The target was a YlxR family protein from Tomitella: MARFGTEARHRSGSSVAPVRTCVGCRGRGFRTDLLRVVSRPAQESKAGVSAPQDAVAASVVPDPRRRLPGRGAWIHPSWECVHAAERRRAFARALRVRGNPDTRPLAEYMAQIAPVRGGADGR

The starting binder was a nanobody, numbered sequentially along its chain: QVQLQESGGGLVQPGGSLRLSCAASGFTFDIAAYRWYRQAPGEEREFVAFIIPSNGKTNYADSVKGRFTISRDNGKNTLYLQMNSLKPEDTAVYFCVAVLVSGPPSWGQGTQVTVSS

A model of the two together, with the target as the first chain:
């Protein structure tokens, strides 16, 4: 007999997939099915050049590799959930930022990965 | 609040080239990406290409890589699709699409491309 019977079960060996709430639809999902987003702090405007609505606002930045520092929020990578989060101002609340953060970085990411729905009648 | 109008479609022989244009107007600051889609008769719409205005990043469907090029005119809100080495299976109505930061995408009315001898 080896030096002792093993207590090799020092961990159950279980891997628990974390569950998160989508800030758009409020549905729960495994972290592997959700996109992490973080805030990027506002930058001061340069020399009088500004877009009216997004001047000085913080940004919502996608973090698909989960490497960016700071407080994160989780969202289904679907337009339905992104727009719901915008309508409810959920990004500001979840990321603890003031005002209405700029979601352009998230929209640009979504535009690369998600199908586009909606109908032109093709004529 | 974005309007799109395609042009440049037509009849072309196999192996030929065609350049589509898409003029965007209205609140164009809200555009996060431009896309081209196409729809052949009796088929679902198919993604063709996208371009991200802020950084110029592009991507293409595998079926058109190396033959089609999406681009924009700096300073003008005009999107292009250069189509080279055209094949009969490229026959479709081509749609310009603006993916918006805020709200549903805007679609153009489409322009017909027919590749036939």
């Amino acid at each position: 007999m080896a030096r002792f019977g093993t207590e090799a079960r020092h961990r159950s060996g279980s891997s628990v997939a974390p569950v998160r709430t989508c800030v758009g639809c409020r549905g729960r999902g495994f972290r592997t099915d959700l996109l992490r987003v973080v805030s990027r702090p506002a930058q001061e405007s340069k020399a009088g050049v500004s877009a009216p609505q997004d001047a000085v606002a913080a940004s919502v930045v996608p973090d698909p590799r989960r490497r960016l520092p700071g407080r994160g929020a989780w969202i289904h990578p679907s337009w339905e959930c992104v727009h719901a989060a915008e309508r409810r101002r959920a990004f500001a609340r979840a990321l603890r930022v003031r005002g209405n953060p700029d979601t352009r970085p998230l929209a640009e990411y979504m535009a690369q990965i998600a199908p586009v729905r909606g109908g032109a009648d093709g004529r | 609040q974005v309007q799109l109008q395609e042009s440049g479609g037509g009849l072309v022989q196999p192996g030929g080239s065609l350049r589509l244009s898409c003029a965007a107007s209205g609140f164009t600051f809200d555009i996060a990406a431009y896309r081209w889609y196409r729809q052949a008769p009796g088929e679902e719409r198919e993604f063709v290409a996208f371009i991200i205005p802020s950084n110029g990043k592009t991507n293409y469907a595998d079926s058109v890589k190396g033959r089609f090029t999406i681009s924009r005119d700096n300073g003008k809100n005009t999107l292009y699709l250069q189509m080279n080495s055209l094949k009969p299976e490229d026959t479709a109505v081509y749609f310009c699409v603006a993916v918006l930061v805020s709200g549903p995408p805007s679609w153009g009315q489409g322009t017909q491309v027919t590749v036939s001898s």

All structures and binding effects here were predicted by a model, so experiments might show something different.

## Trial 1: P104Q

P104Q replaced a CDR3 proline that only grazed target H83. Carrying it, the nanobody was predicted to bind more strongly than the starting design, and it became the reference, the best design so far. Q104 found no stable partner, but the backbone hydrogen bond to target H83 passed from binder G103 to S102. Removing the rigid proline may have let the loop settle differently.

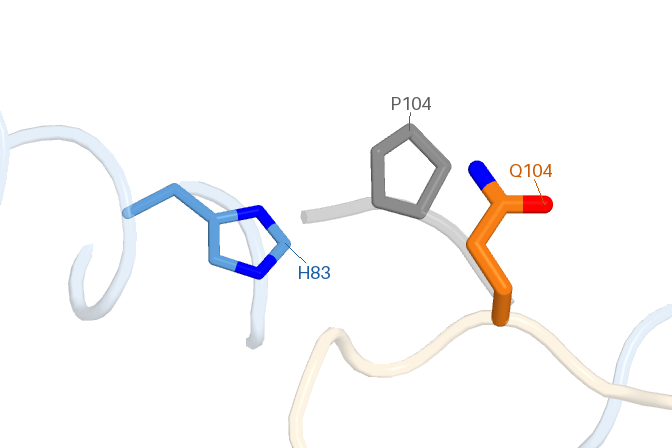
P104Q beside target H83, with the old side chain gray, the new one orange and the target blue. Only one of the repeated predictions is pictured each time, with dashes for its possible hydrogen bonds; some don't hold up in repeat predictions, and the text doesn't count them.

## Trial 2: F50H

F50H altered a CDR2 residue resting against target Q112. The computed verdict was strongly detrimental. H50 kept that contact, but binder K57 lost its hydrogen bond to the same glutamine, suggesting that a polar ring disturbed this patch.

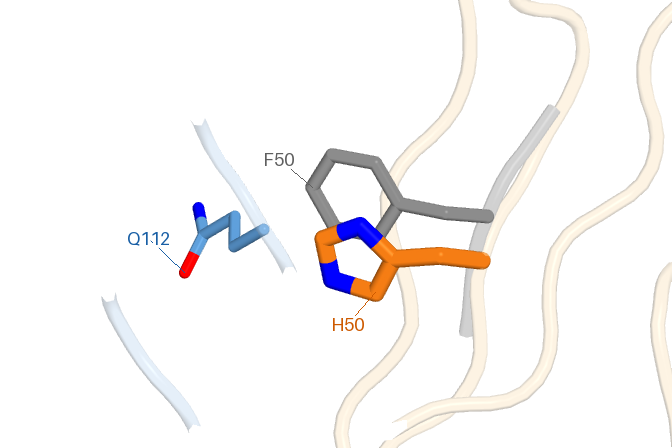
F50H beside target Q112.

## Trial 3: D30E

D30E lengthened a CDR1 side chain that brushed target R104. The prediction was a poorer binder than the reference. E30 kept the negative charge but held no lasting contact, and so small a change did not readily explain the decline.

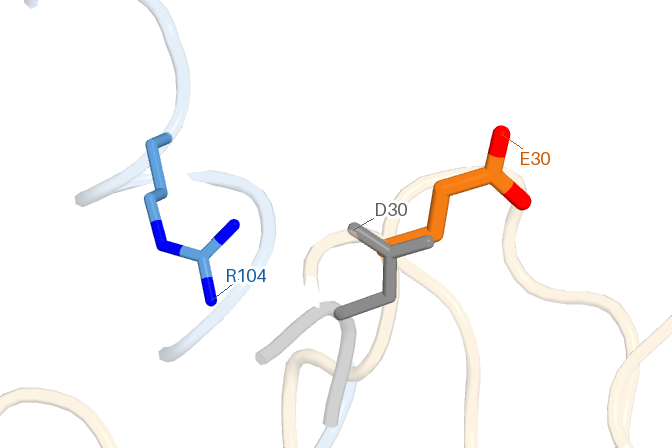
D30E beside target R104.

## Trial 4: F29V

F29V shrank a CDR1 residue whose backbone hydrogen-bonded to target R104. By the model's reckoning, the variant bound about as well as the reference, which stayed in place. The bond survived, presumably because it did not need the aromatic ring.

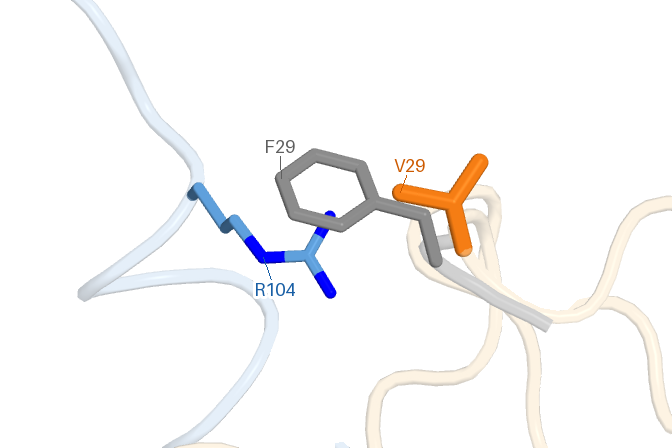
F29V beside target R104.

## Trial 5: G103F

G103F added a ring in CDR3, where glycine had scarcely reached target W79. With this mutation, the binder was expected to be stronger, and it became the reference. The pose shifted, and F103 lay against target W79, V82, H83, E86, T103, L106 and A107. Binder V101 gained a backbone hydrogen bond to target T103, while binder S102 lost its bond to target H83. Burying the ring in a pocket between helices probably drove the gain.

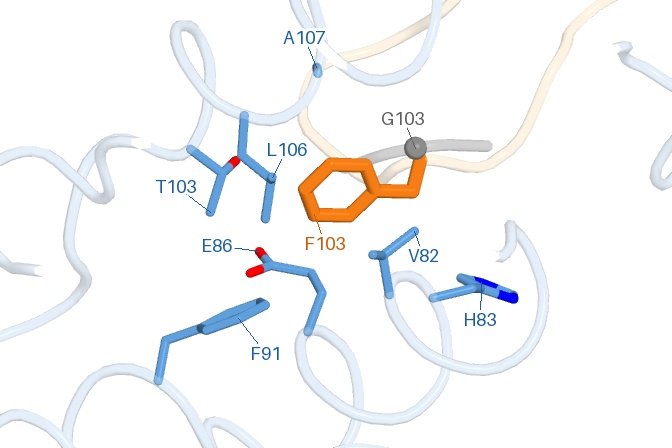
G103F among target V82, H83, E86, F91, T103, L106 and A107, with the old binder laid onto the new pose.

## Trial 6: F103Y

F103Y added a hydroxyl to the binder ring in that pocket. The model judged it severely detrimental and could not place the variant reliably. The pocket may have lacked room or a hydrogen-bond partner for the hydroxyl, though no contacts were available to confirm this.

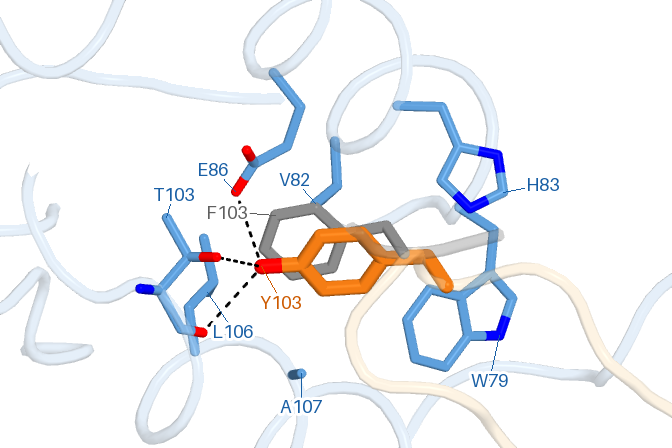
F103Y with target W79, V82, H83, E86, T103, L106 and A107.

## Trial 7: F29G+F50L

F29G+F50L removed two binder rings, one from the residue bonded through its backbone to target R104 and one lying against target Q112. The pair gave a better predicted binder and was carried forward. Both contacts persisted, binder R45 hydrogen-bonded to the backbone of target G118, and binder F103 reached target F91. A more flexible CDR1 or a smaller nonpolar residue in CDR2 may have eased the fit, but neither mutation was tested alone.

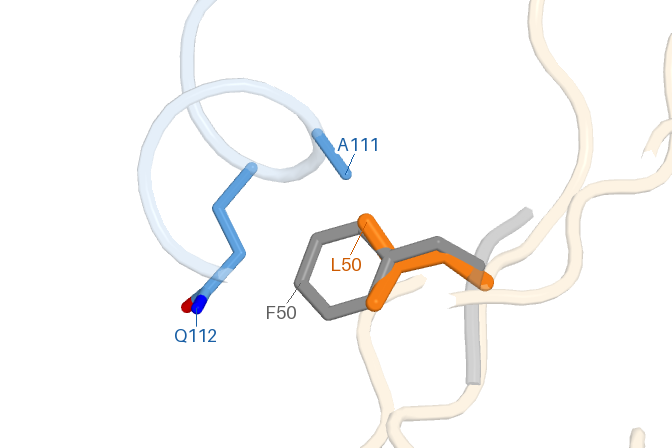
F50L beside target A111 and Q112.

## Trial 8: K57L

K57L replaced a CDR2 lysine that leaned on target Q112 and hydrogen-bonded to it. In the model's estimate, the variant roughly matched the reference, and it was not kept. L57 hardly met the glutamine, and binder I52 lost touch with it, so these contacts apparently added little net benefit.

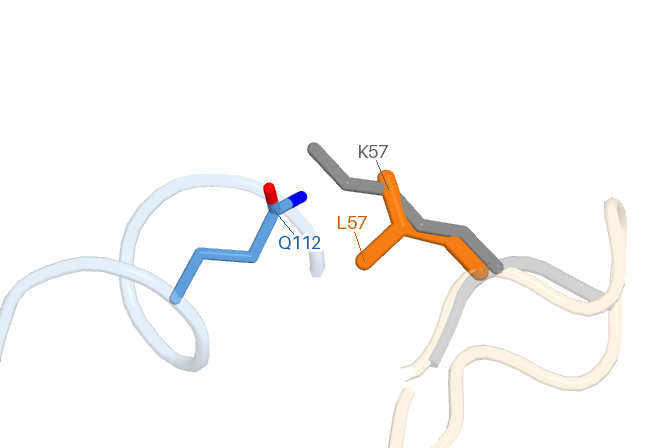
K57L beside target Q112.

## Trial 9: I52N+V99L

I52N+V99L changed a CDR2 residue touching target E108 and Q112, and a CDR3 residue touching target W79 and A111. Carrying both, the binder was predicted to be far weaker than the reference. No dependable binding arrangement emerged. Lost nonpolar contact at position 52 or crowding at 99 could have been responsible.

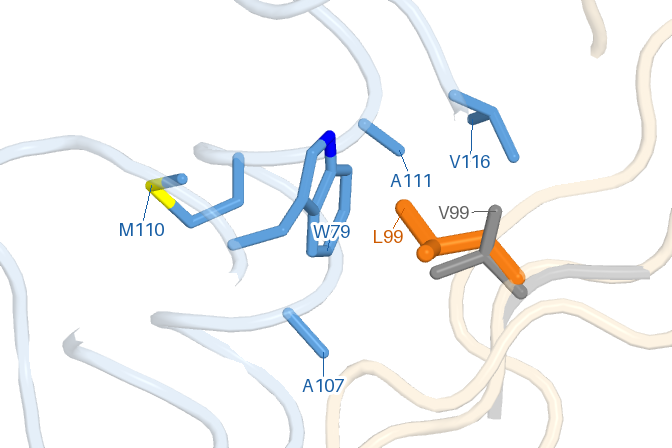
V99L laid onto the earlier pose, with target W79, A107, M110, A111 and V116.

## Trial 10: R35H

R35H replaced a CDR1 arginine that hydrogen-bonded to the target backbone at A111 and A114 and touched V116. The predicted effect was beneficial, making this the new reference. H35 kept the bond to target A111 and nestled against that residue, while binder Y37 gained contact with target P115. The compact ring perhaps suited the end of the helix better than the long arginine.

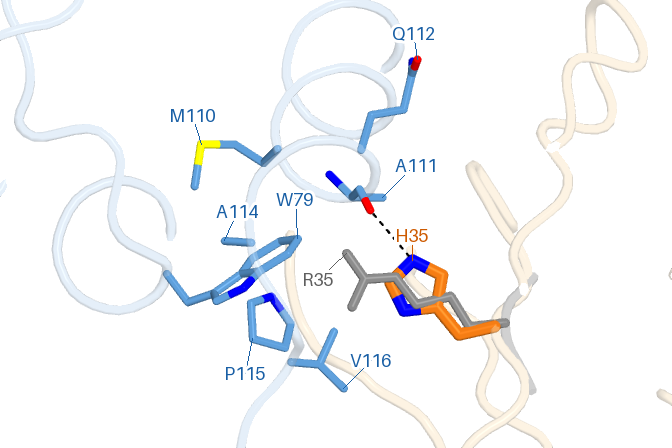
R35H with target W79, M110, A111, Q112, A114, P115 and V116.

## Trial 11: V99A

V99A trimmed the CDR3 valine lying against target W79 and A111. The result was a poorer modelled binder than the reference. A99 only skimmed both residues, and contacts with target P115 and F91 disappeared elsewhere. Alanine probably left a gap.

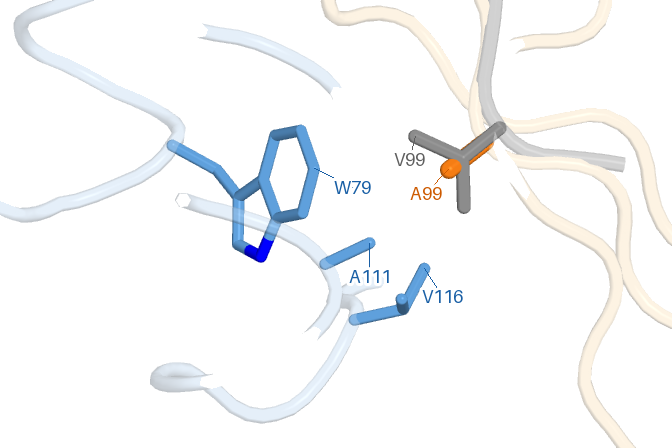
V99A with target W79, A111 and V116.

## Trial 12: F103P

F103P replaced the binder ring seated among target W79, F91, L106 and their neighbors. By the model's reckoning, the variant was much weaker than the reference. P103 managed only a glancing contact with target H83, so the emptied pocket was the likely cause.

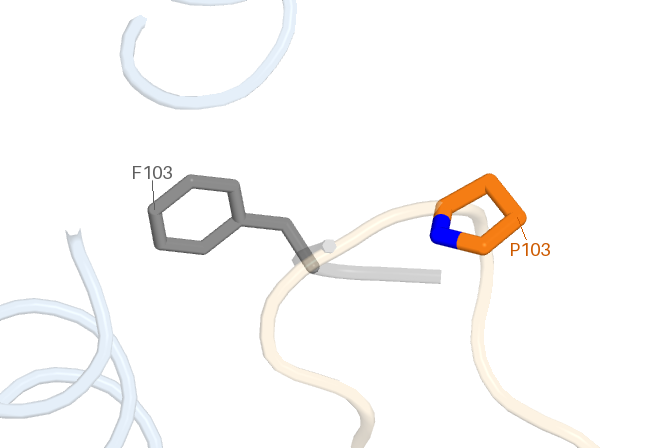
F103P, with the old binder laid onto the new pose and no target residue near enough to draw.

## Trial 13: F103Y

F103Y came up again, now in a reference whose F103 also reached target F91. With tyrosine, the binder was again expected to be far weaker. Y103 touched only target W79, and binder V101 lost its hydrogen bond to target T103. The hydroxyl seemed to keep the ring from seating.

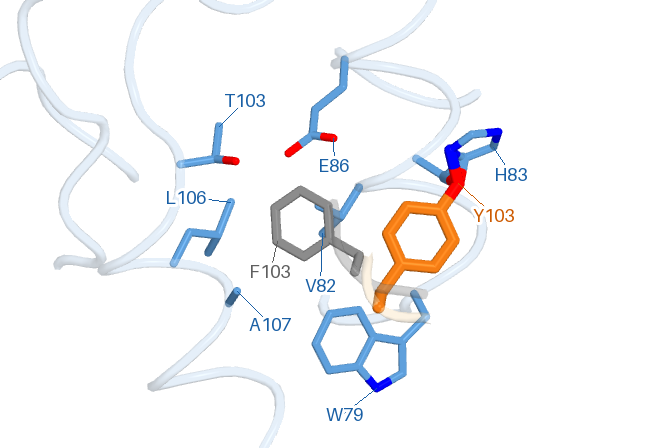
F103Y with target W79, V82, H83, E86, T103, L106 and A107.

## Trial 14: G29T

G29T restored a side chain where the CDR1 backbone bonded to target R104. The computed effect was inconsequential, and glycine stayed. T29 made the same bond, as phenylalanine and valine had, consistent with the side chain mattering little.

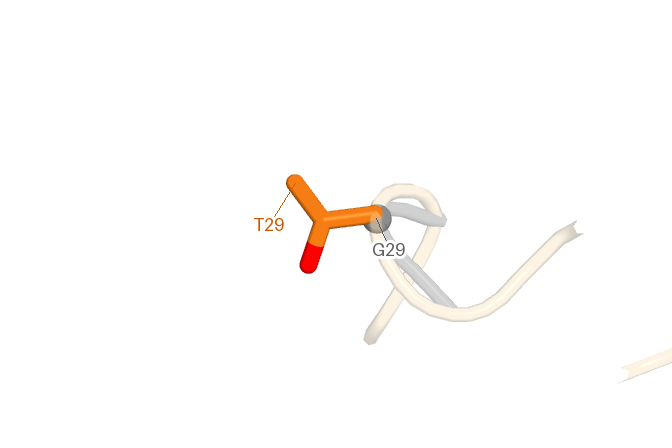
G29T, with no target residue near enough to draw.

## Trial 15: A32V

A32V enlarged a CDR1 alanine sitting against target A107. The prediction was weaker binding than for the reference. V32 additionally reached target R104 and E108, but binder K57 no longer lay against target Q112, nor binder W107 against target G119. The extra bulk may have pried other parts of the interface apart.

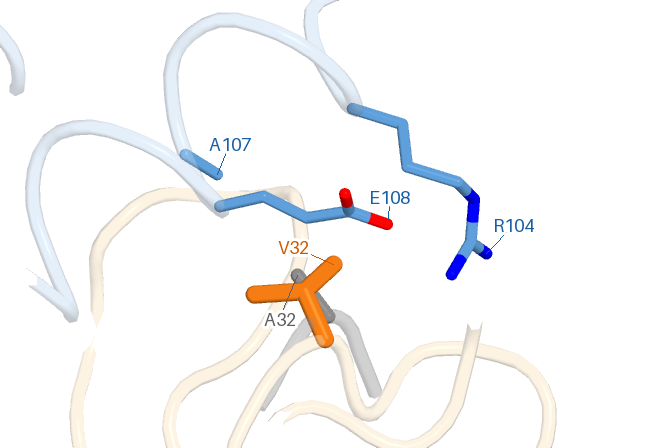
A32V with target R104, A107 and E108.

## Trial 16: V99F

V99F put a ring where the binder's valine met target W79 and A111. As modelled, the variant bound more weakly than the reference. F99 traded target A111 for V116, and binder framework residues R45 and W107 lost their hold on the target's G118–G119 stretch. With alanine also unfavorable, the site seemed to suit valine's size.

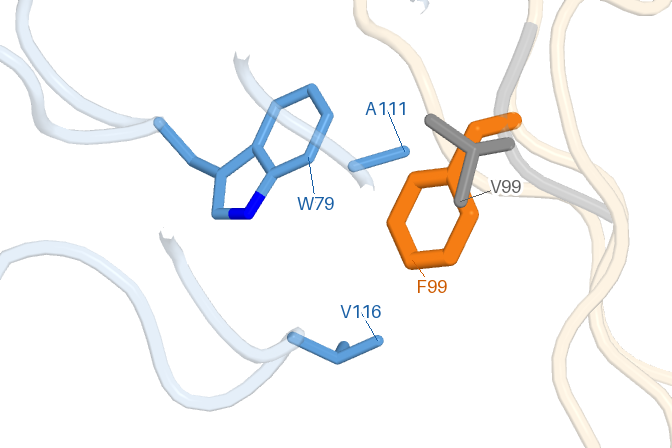
V99F with target W79, A111 and V116.

## Trial 17: L50M+V101P

L50M+V101P changed the CDR2 leucine against target Q112 and the CDR3 valine that bonded to target T103 and touched R104. Carrying the pair, the binder was predicted to be weaker than the reference. Both positions kept their contacts, and binder D30 gained a salt bridge to target R104. However, binder G29 and R45 lost their hydrogen bonds, and binder V99 left target A111. These losses may have outweighed the bridge, though neither mutation could be singled out.

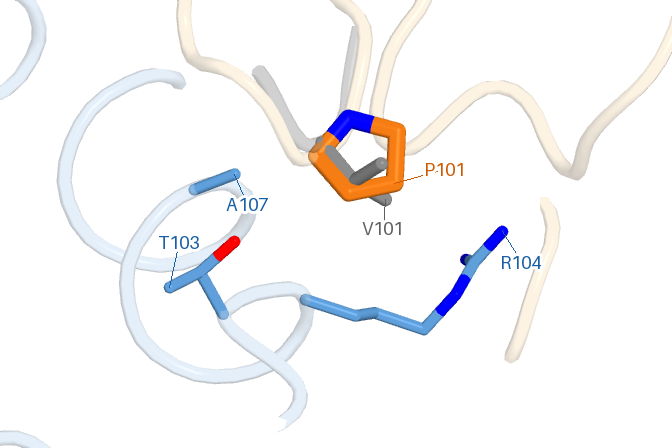
V101P with target T103, R104 and A107.

## What the predictions favored

The best design carried F29G+R35H+F50L+G103F+P104Q and was predicted to bind far better than the start, with a confidently modelled interface.

Its sequence was: QVQLQESGGGLVQPGGSLRLSCAASGFTGDIAAYHWYRQAPGEEREFVALIIPSNGKTNYADSVKGRFTISRDNGKNTLYLQMNSLKPEDTAVYFCVAVLVSFQPSWGQGTQVTVSS

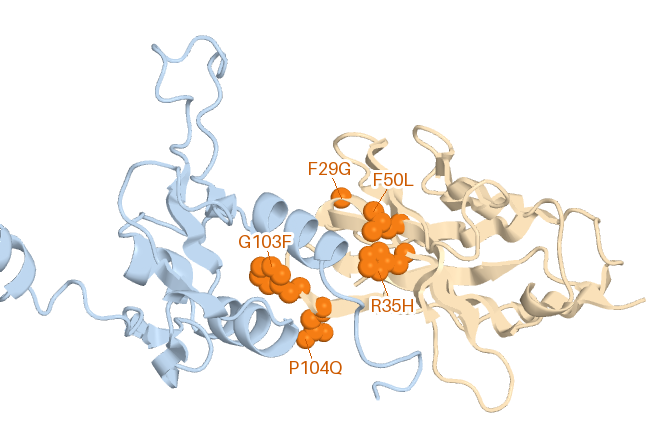
The final complex, with the target pale blue, the binder pale orange and the mutated side chains as orange spheres.

Above all, the predictions favored phenylalanine at binder position 103, filling the largely nonpolar pocket between the target's helices. Around it they preferred closely fitting side chains: valine at 99, alanine at 32 and histidine at 35. Glutamine was preferred to proline at binder position 104 and, in the final design, hydrogen-bonded to target H83.

Nonpolar binder residues L50 and I52 covered target Q112, while framework Y37, R45 and W107 held the target loop from P115 to G119, although these three were never varied. Binder positions 29 and 57 tolerated change.

The predictions disfavored tyrosine or proline at binder position 103, histidine at 50, glutamate at 30, more bulk at 32, and a much smaller or larger residue at 99. A new local contact was of little use when the rest of the interface loosened with it.